# Side-chain replacements in a nanobody directed at a bacterial CheW-like protein

The nanobody covers a largely nonpolar surface of a bacterial CheW-like protein, formed by a proline-containing loop, neighbouring strands and the C-terminal tail. All structures and outcomes described here are computed, not measured, and rest on an assessment of the modelled interface.

Target sequence: MAEQCQMHENLSEILQTVKQQDQQEQIIEIEEKFIQLVIILLAEHYYAFYGSAIKEIVTVPEIAYVPGMPDYILGVIYIRGDIESVLDLRRILKLPQNVMTKRSRIIIGEAAELRSGLLVDSVEDVLEIPEDQISASSAILDEDRAGYIRGESSYKGKELIILDIEKIFEKLFGH

Starting nanobody: EVQLVESGGGLVQAGGSLRLSCVASGIPLSGRLNAWYRQPPGNERDWVATILGGQIIYADSVKGRFTVSRDNAKNTLYLQMNSLEPEDTATYYCWDHNSKIWGQGTLVTVSS

The two are predicted to dock like this:
């Protein structure tokens, strides 16, 4: 069984029929797809975002309170003249509350023209893994978090839950 | 001097629509956090919606019925209210976070 996808490139591609053997075997190249992950901590557990959804990671400046907004919005911050909301991921995921520390970070995410900051306990690593190391999340897990999960993997021998920034923003900001 | 002036309130039957306006003077609204709040008779002021960086966040009670927009050329914030219910009866206030200025409010009364 041969996958004949793209054997038709510049040099060794083609295909085009070495007359001596119309049925020559081709080397099938399988492009290994890598996904960049930003590894974070929330309530002592590892989570990740796709790096493609992250615009930047900043230290936590003074967060300005905005009266009456939902409790999952901590307030707003200013970054180089732009104002950004700051989301409380622990509250959104219904995790135990905690106080900010010097290790806390705000990840500025952007997806489908929606943008906001996400407060995390710390940023632990930025790495790339093969896409096939990301599996679908278990359907019997926490219903409160299932709608925000893109997949699961492993980090340092522990469970790594990969969150979907687009789903988070769509739920909170979308119509 | 900085002012926010709301208008467009009035009496409307349930199921009806109203469009509120908030005209700002002394500050530009563009690029700022602006919000609509409302205070039902005898109750605390409740958050309705916020516009921030081109994004709009709505309270669950108004999502799908109310729409916020901002016209930077007219320096005006709008609240389009559709499918109004008696529970929407309140004085509606415009807010600018940067200046910490409230408008004086415009009364909306929704009759059943």
């Amino acid at each position: 069984m041969a996958e004949q996808c793209q054997m038709h490139e510049n040099l060794s591609e083609i295909l085009q029929t070495v007359k001596q053997q119309d049925q020559q075997e081709q080397i099938i190249e399988i492009e290994e797809k890598f996904i960049q992950l930003v590894i974070i901590l929330l309530a002592e557990h590892y989570y990740a975002f796709y790096g493609s959804a992250i615009k930047e990671i900043v230290t936590v400046p003074e967060i300005a309170y905005v009266p009456g907004m939902p409790d999952y919005i901590l307030g707003v911050i200013y970054i180089r003249g732009d104002i950004e909301s700051v989301l409380d991921l622990r509250r959104i995921l219904k995790l135990p509350q905690n106080v900010m520390t010097k290790r806390s970070r705000i990840i500025i995410g952007e997806a489908a023209e929606l943008r906001s900051g996400l407060l995390v306990d710390s940023v632990e690593d930025v790495l790339e893994i093969p896409e096939d190391q990301i599996s679908a999340s278990s359907a019997i897990l926490d219903e409160d978090r299932a709608g925000y999960i893109r997949g699961e993997s492993s980090y340092k021998g522990k469970e790594l839950i990969i969150l979907d920034i687009e789903k988070i923003f769509e739920k909170l900001f979308g119509h | 001097e900085v002012q926010l002036v709301e208008s467009g309130g009035g009496l409307v039957q349930a199921g009806g629509s109203l469009r509120l306006s908030c005209v700002a003077s002394g500050i530009p609204l563009s690029g700022r956090l602006n919000a609509w709040y409302r205070q039902p008779p005898g109750n605390e002021r409740d958050w309705v919606a916020t516009i921030l960086g081109g994004q709009i966040i709505y309270a669950d009670s108004v999502k799908g019925r109310f729409t916020v927009s901002r016209d930077n050329a007219k320096n005006t914030l709008y609240l389009q209210m559709n499918s109004l219910e008696p529970e929407d009866t309140a004085t509606y206030y415009c807010w600018d976070h940067n200046s910490k200025i409230w408008g004086q409010g415009t009364l909306v009364t929704v009759s059943s």

Numbering is sequential along each chain and follows no antibody scheme. Every replacement is in the nanobody, and each round is compared with the baseline, the best design up to that point.

## 1. p.Gly31Leu + p.Ile56Leu

Gly31 in CDR1 grazes target Ile83, while Ile56 in CDR2 grazes target Phe173. The pair is predicted to be deleterious. No reliable pose emerges, and such marginal contacts do not explain the loss.

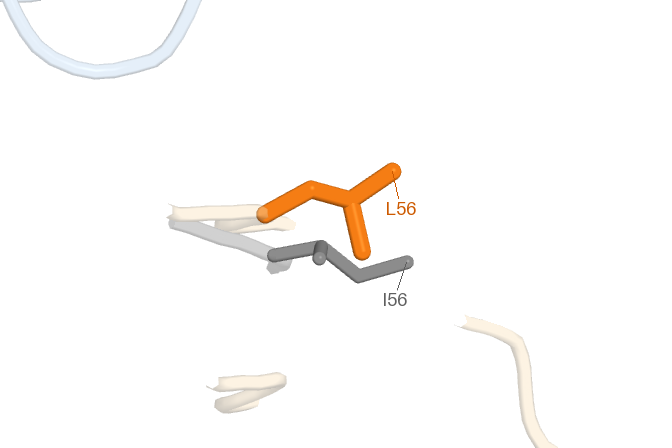
The p.Ile56Leu site, with no target residue near enough to draw; close-ups show old side chains gray, new ones orange and target residues blue. Throughout, dashed lines are the polar contacts of just the one model drawn; the discussion ignores those that don't recur across predictions.

## 2. p.Thr50Asp + p.Tyr58Glu

In CDR2, Thr50 rests against target Met69 and Tyr58 against target His175. Computed binding goes down sharply. The variant cannot be placed confidently; a carboxylate beside methionine may be costly to desolvate, although losing the aromatic ring could also matter.

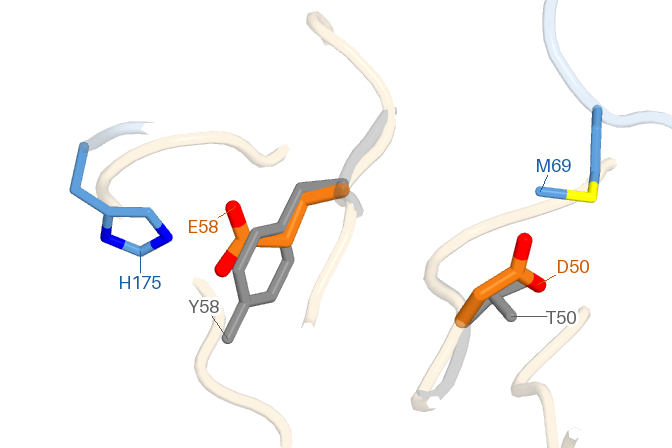
Replacements p.Thr50Asp + p.Tyr58Glu, laid onto the baseline pose, with target Met69 and His175.

## 3. p.Leu52Lys + p.His97Asn

Leu52 in CDR2 lies along the target strand Ile83–Glu84–Ser85, and His97 in CDR3 meets target Val76. This variant is predicted to bind far more weakly. Its pose is uncertain, perhaps because lysine brings charge, and asparagine a small amide, to nonpolar contacts.

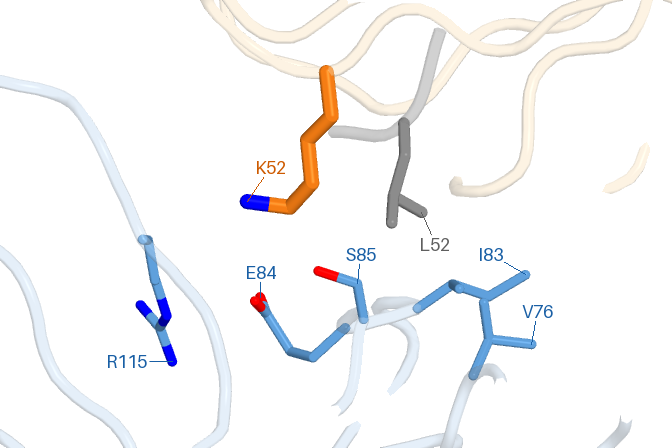
Replacement p.Leu52Lys near target Ile83, Glu84 and Ser85.

## 4. p.Leu52Phe + p.Ile56Leu

Leu52 covers target residues 83–85, whereas Ile56 hardly reaches target Phe173. Predicted binding is greatly reduced, with no dependable pose. A rigid ring may fit the strand poorly, though Leu56 remains a possible cause.

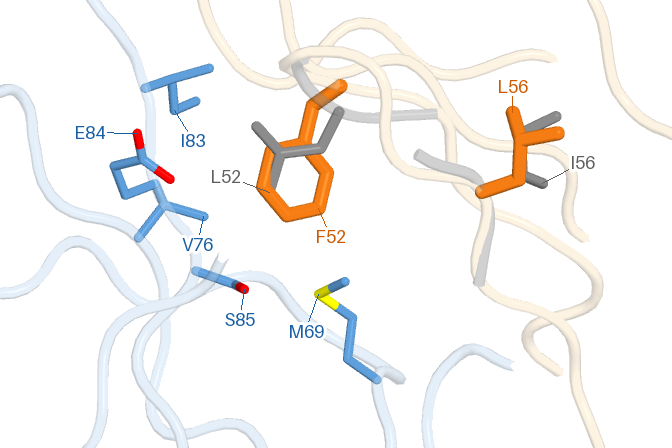
Replacements p.Leu52Phe + p.Ile56Leu with target Met69, Val76 and residues 83–85.

## 5. p.Leu33Asn + p.Thr50Pro

Leu33 in CDR1 bridges target Val66 and Ile83, and Thr50 adjoins target Met69. The combination is predicted to bind much worse. No convincing complex forms: asparagine sacrifices hydrophobic surface, and proline may distort the nanobody backbone.

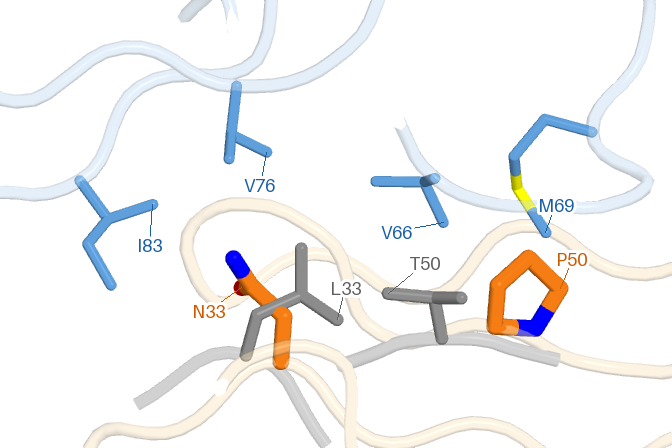
Replacements p.Leu33Asn + p.Thr50Pro with target Val66, Met69 and Ile83.

## 6. p.Leu33Asn

Here only Leu33, which contacts target Val66 and Ile83, changes. Computed binding falls steeply, again without a trustworthy pose. Asn33 therefore suffices for a large loss, probably because these aliphatic side chains offer its amide no hydrogen-bond partner.

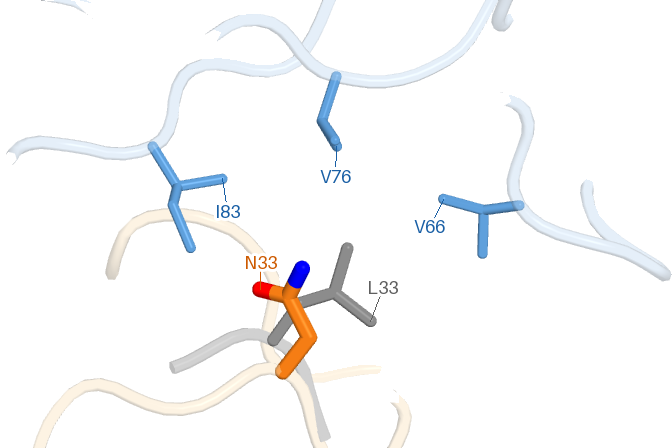
Replacement p.Leu33Asn beside target Val66, Val76 and Ile83.

## 7. p.Leu33Phe + p.Leu52Glu

Both leucines touch target Ile83; Leu33 also reaches target Val66, and Leu52 target Glu84 and Ser85. The pair is predicted to be strongly deleterious. The pose is unresolved, but crowding by Phe33 and repulsion between Glu52 and target Glu84 are both plausible.

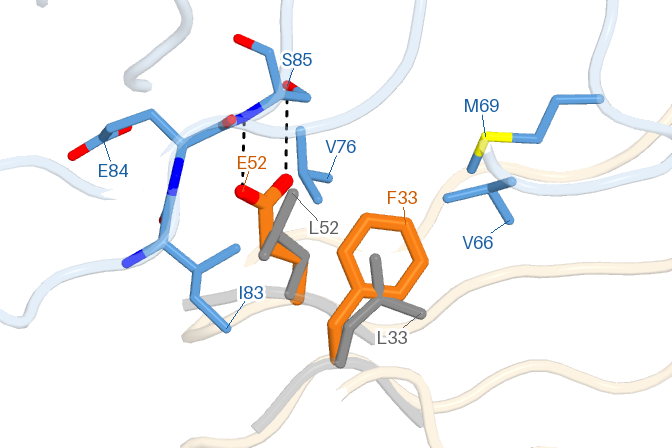
Replacements p.Leu33Phe + p.Leu52Glu with target Val66, Ile83 and Glu84.

## 8. p.Leu52Ile + p.Gln55Asn

Leu52 contacts target residues 83–85, and Gln55 in CDR2 hydrogen-bonds to the backbone of target Arg115. Predicted binding is improved, and this variant becomes the baseline.

Ile52 retains target Ile83 and Ser85. Asn55 keeps the hydrogen bond and adds packing against target Phe173, while nanobody Ile56 gains a main-chain hydrogen bond with target Gly174. These conservative replacements may seat CDR2 closer to the tail, but their contributions cannot be separated.

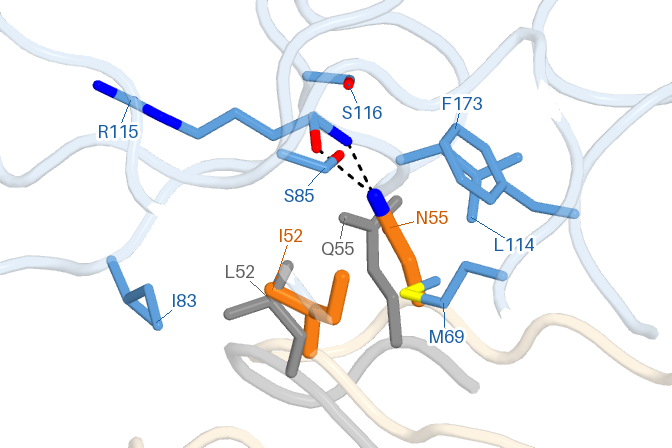
Replacements p.Leu52Ile + p.Gln55Asn with target Ile83, Ser85, Arg115 and Phe173.

## 9. p.His97Phe

In the current baseline, His97 only skims target Ala64, Tyr65, Val66, Val76 and Tyr78. The variant is predicted to bind more tightly and is carried forward.

Phe97 packs against target Ala64, Val66, Val76 and Ile83, and nanobody Trp95 now engages target Val66 and Pro67. The gain belongs to this single replacement, whose nonpolar ring probably fills the aliphatic patch better than imidazole.

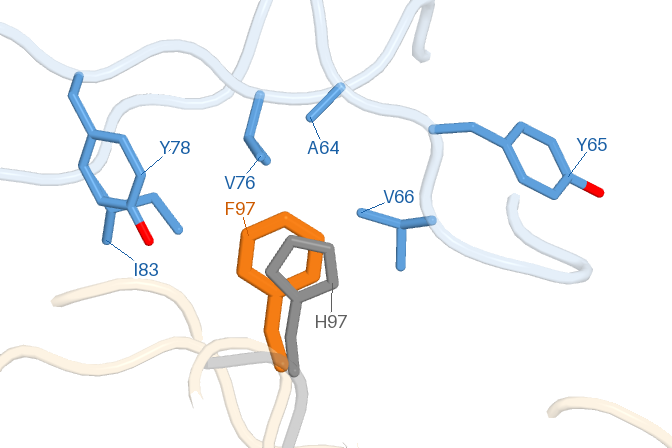
Replacement p.His97Phe among target Ala64, Val66, Val76 and Ile83.

## 10. p.Ile52Asn + p.Gly54Leu

Ile52 sits against target Ile83 and Ser85; Gly54 in CDR2 brushes target His175. Computed binding drops substantially. Asn52 hydrogen-bonds to the backbone of target Ile83 and Leu54 contacts target Glu113, but nanobody Ile57 leaves target Met69. The new contacts apparently fail to repay lost packing or glycine flexibility.

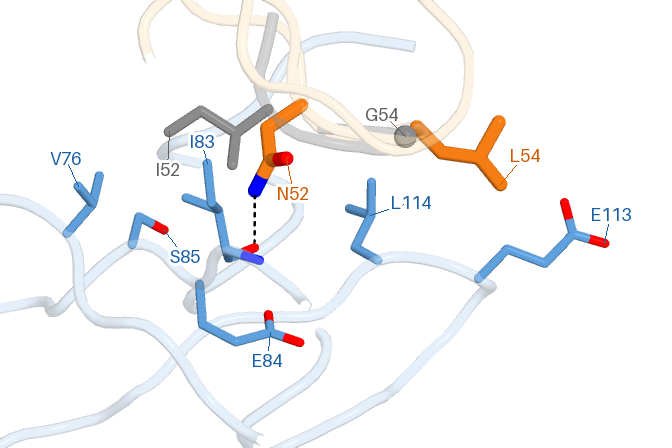
Replacements p.Ile52Asn + p.Gly54Leu with target Ile83, Ser85 and Glu113.

## 11. p.Ile52Thr + p.Phe97Trp

Ile52 contacts target Ile83 and Ser85, while Phe97 covers target Ala64, Val66, Val76 and Ile83. This design is predicted to bind far worse.

Thr52 scarcely reaches target Ile83. Trp97 trades target Val66 for a hydrogen bond to the backbone of target Tyr65. Nanobody Gly53 gains bonds to target Ile83 and Arg115, but Ile56 loses its bond to target Gly174. Reduced packing at 52 or excess bulk at 97 may shift the interface unfavorably.

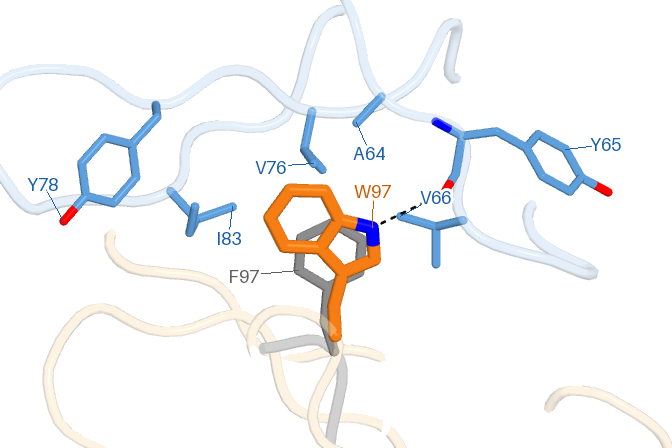
Replacement p.Phe97Trp with target Ala64, Tyr65, Val66 and Val76.

## 12. p.Ile52Thr + p.Ile56Thr

Ile52 packs against target Ile83 and Ser85, and Ile56 shares a main-chain hydrogen bond with target Gly174. Predicted binding is reduced. The threonines merely graze target Ile83 and Phe173, respectively, and nanobody Trp95 loses target Pro67. Threonine keeps isoleucine's branching but may supply too little nonpolar surface at 52.

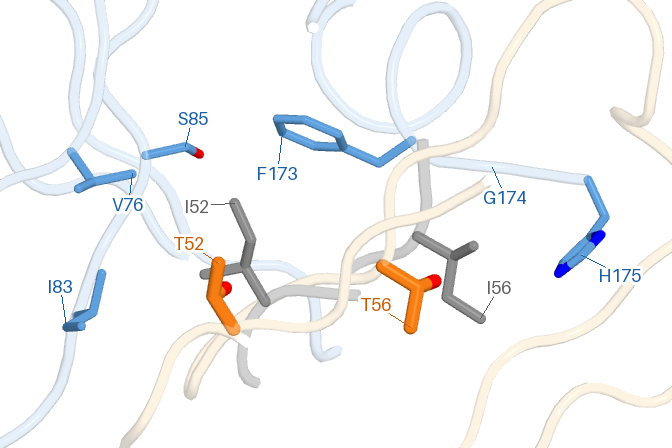
Replacements p.Ile52Thr + p.Ile56Thr with target Ile83, Phe173 and Gly174.

## 13. p.Thr50Ala + p.Ile56Ala

Thr50 contacts target Met69, and Ile56 bonds to target Gly174 through its backbone. The pair is predicted to be about neutral, so the baseline stands.

Both alanines touch the target only lightly. Nanobody Ile52 moves from target Ile83 to Met69, Ile57 from target Met69 to Tyr72, and Gly31 gains a backbone bond with target Ile83. This rearrangement may offset the losses.

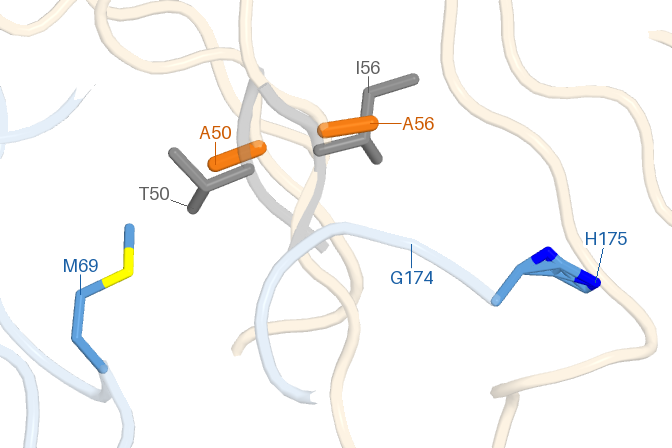
Replacements p.Thr50Ala + p.Ile56Ala with target Met69, Gly174 and His175.

## 14. p.Gly53Asn + p.Ile56Thr

Gly53 in CDR2 has no consistent target contact, while Ile56 bonds to the backbone of target Gly174. Computed binding goes up, giving a new baseline.

Asn53 hydrogen-bonds to target Glu84 and the backbone of target Ile83. Thr56 skims target Leu172 and Phe173, and nanobody Leu33 loses target Ile83. An amide plausibly suits this polar strand edge, though neither replacement is tested alone. Because Thr56 is tolerated here, Thr52 becomes the likelier liability in round 12.

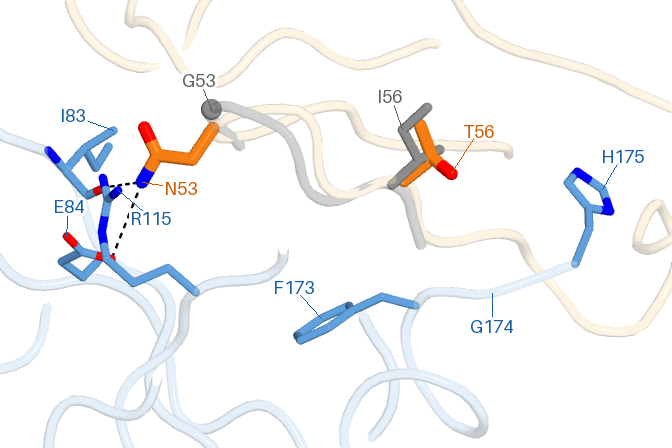
Replacements p.Gly53Asn + p.Ile56Thr with target Ile83, Glu84 and Phe173.

## 15. p.Arg32His + p.Asn98Gln

Arg32 in CDR1 makes no persistent target contact, and Asn98 in CDR3 hydrogen-bonds to target Tyr78. The pair is predicted to be beneficial and joins the baseline. His32 likewise stays clear, Gln98 only brushes target Tyr78 and Ile83, and nanobody Tyr37 regains packing against target Pro67. These contacts do not readily explain the gain.

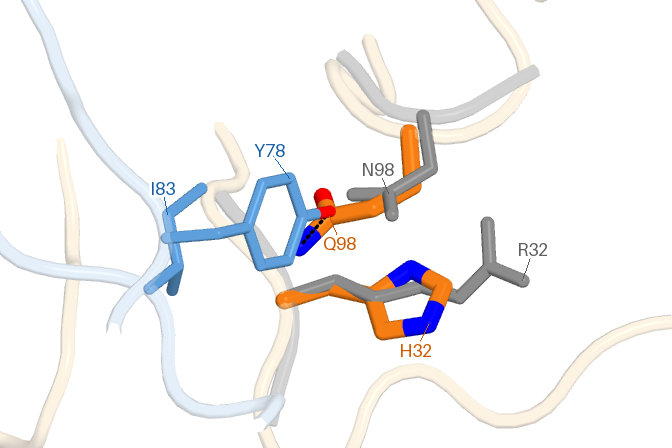
Replacement p.Asn98Gln, from p.Arg32His + p.Asn98Gln, near target Tyr78 and Ile83.

## 16. p.Leu33Phe + p.Asn53Glu

Leu33 contacts target Val66, while Asn53 now hydrogen-bonds to target Glu84, Arg115 and the Ile83 backbone. The variant is predicted to bind much more weakly.

Phe33 reaches target Val66, Met69 and Val76, but Glu53 loses those hydrogen bonds and only grazes target Arg115. Nanobody Thr56 exchanges its recently formed bonds with target Gly174 for bonding to the Phe173 backbone, and Ile57 leaves target Met69. Glutamate's side chain cannot donate hydrogen bonds and may repel target Glu84; Phe33 may also crowd the interface.

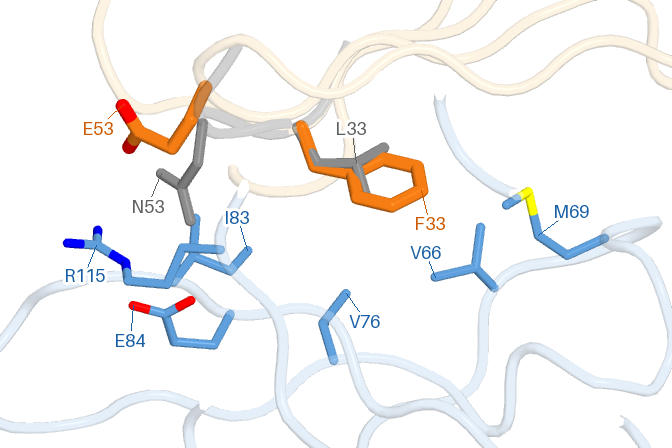
Replacements p.Leu33Phe + p.Asn53Glu with target Val66, Met69, Glu84 and Arg115.

## The best design and the preferences of the target

The best design is that of round 15, carrying p.Arg32His + p.Leu52Ile + p.Gly53Asn + p.Gln55Asn + p.Ile56Thr + p.His97Phe + p.Asn98Gln. It has a confidently modelled interface and is predicted to bind far better than the starting nanobody.

Final nanobody: EVQLVESGGGLVQAGGSLRLSCVASGIPLSGHLNAWYRQPPGNERDWVATIINGNTIYADSVKGRFTVSRDNAKNTLYLQMNSLEPEDTATYYCWDFQSKIWGQGTLVTVSS

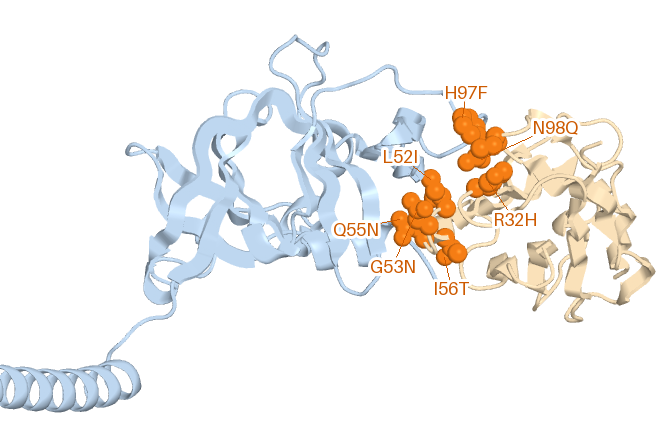
The final complex, with the target pale blue, the nanobody pale orange and replaced side chains as orange spheres.

The predictions favor a hydrophobic centre: nanobody Leu33 against target Val66, Phe97 over the patch around target Val76, and Ile52 along target residues 83–85. The unvaried nanobody residues Tyr37, Trp47, Ile57 and Trp95 cover the target's 66–70 loop. At the rim, the models favor short, neutral polar side chains, with Asn53 and Asn55 bonding to the target's strands and Thr56 to its tail. Small uncharged residues appear acceptable at nanobody position 50.

The clearest replacement to avoid is asparagine at 33. Evidence from paired replacements also argues, less firmly, against charged, polar or aromatic residues at 52, acids at 50, 53 and 58, and enlarging Leu33 or Phe97.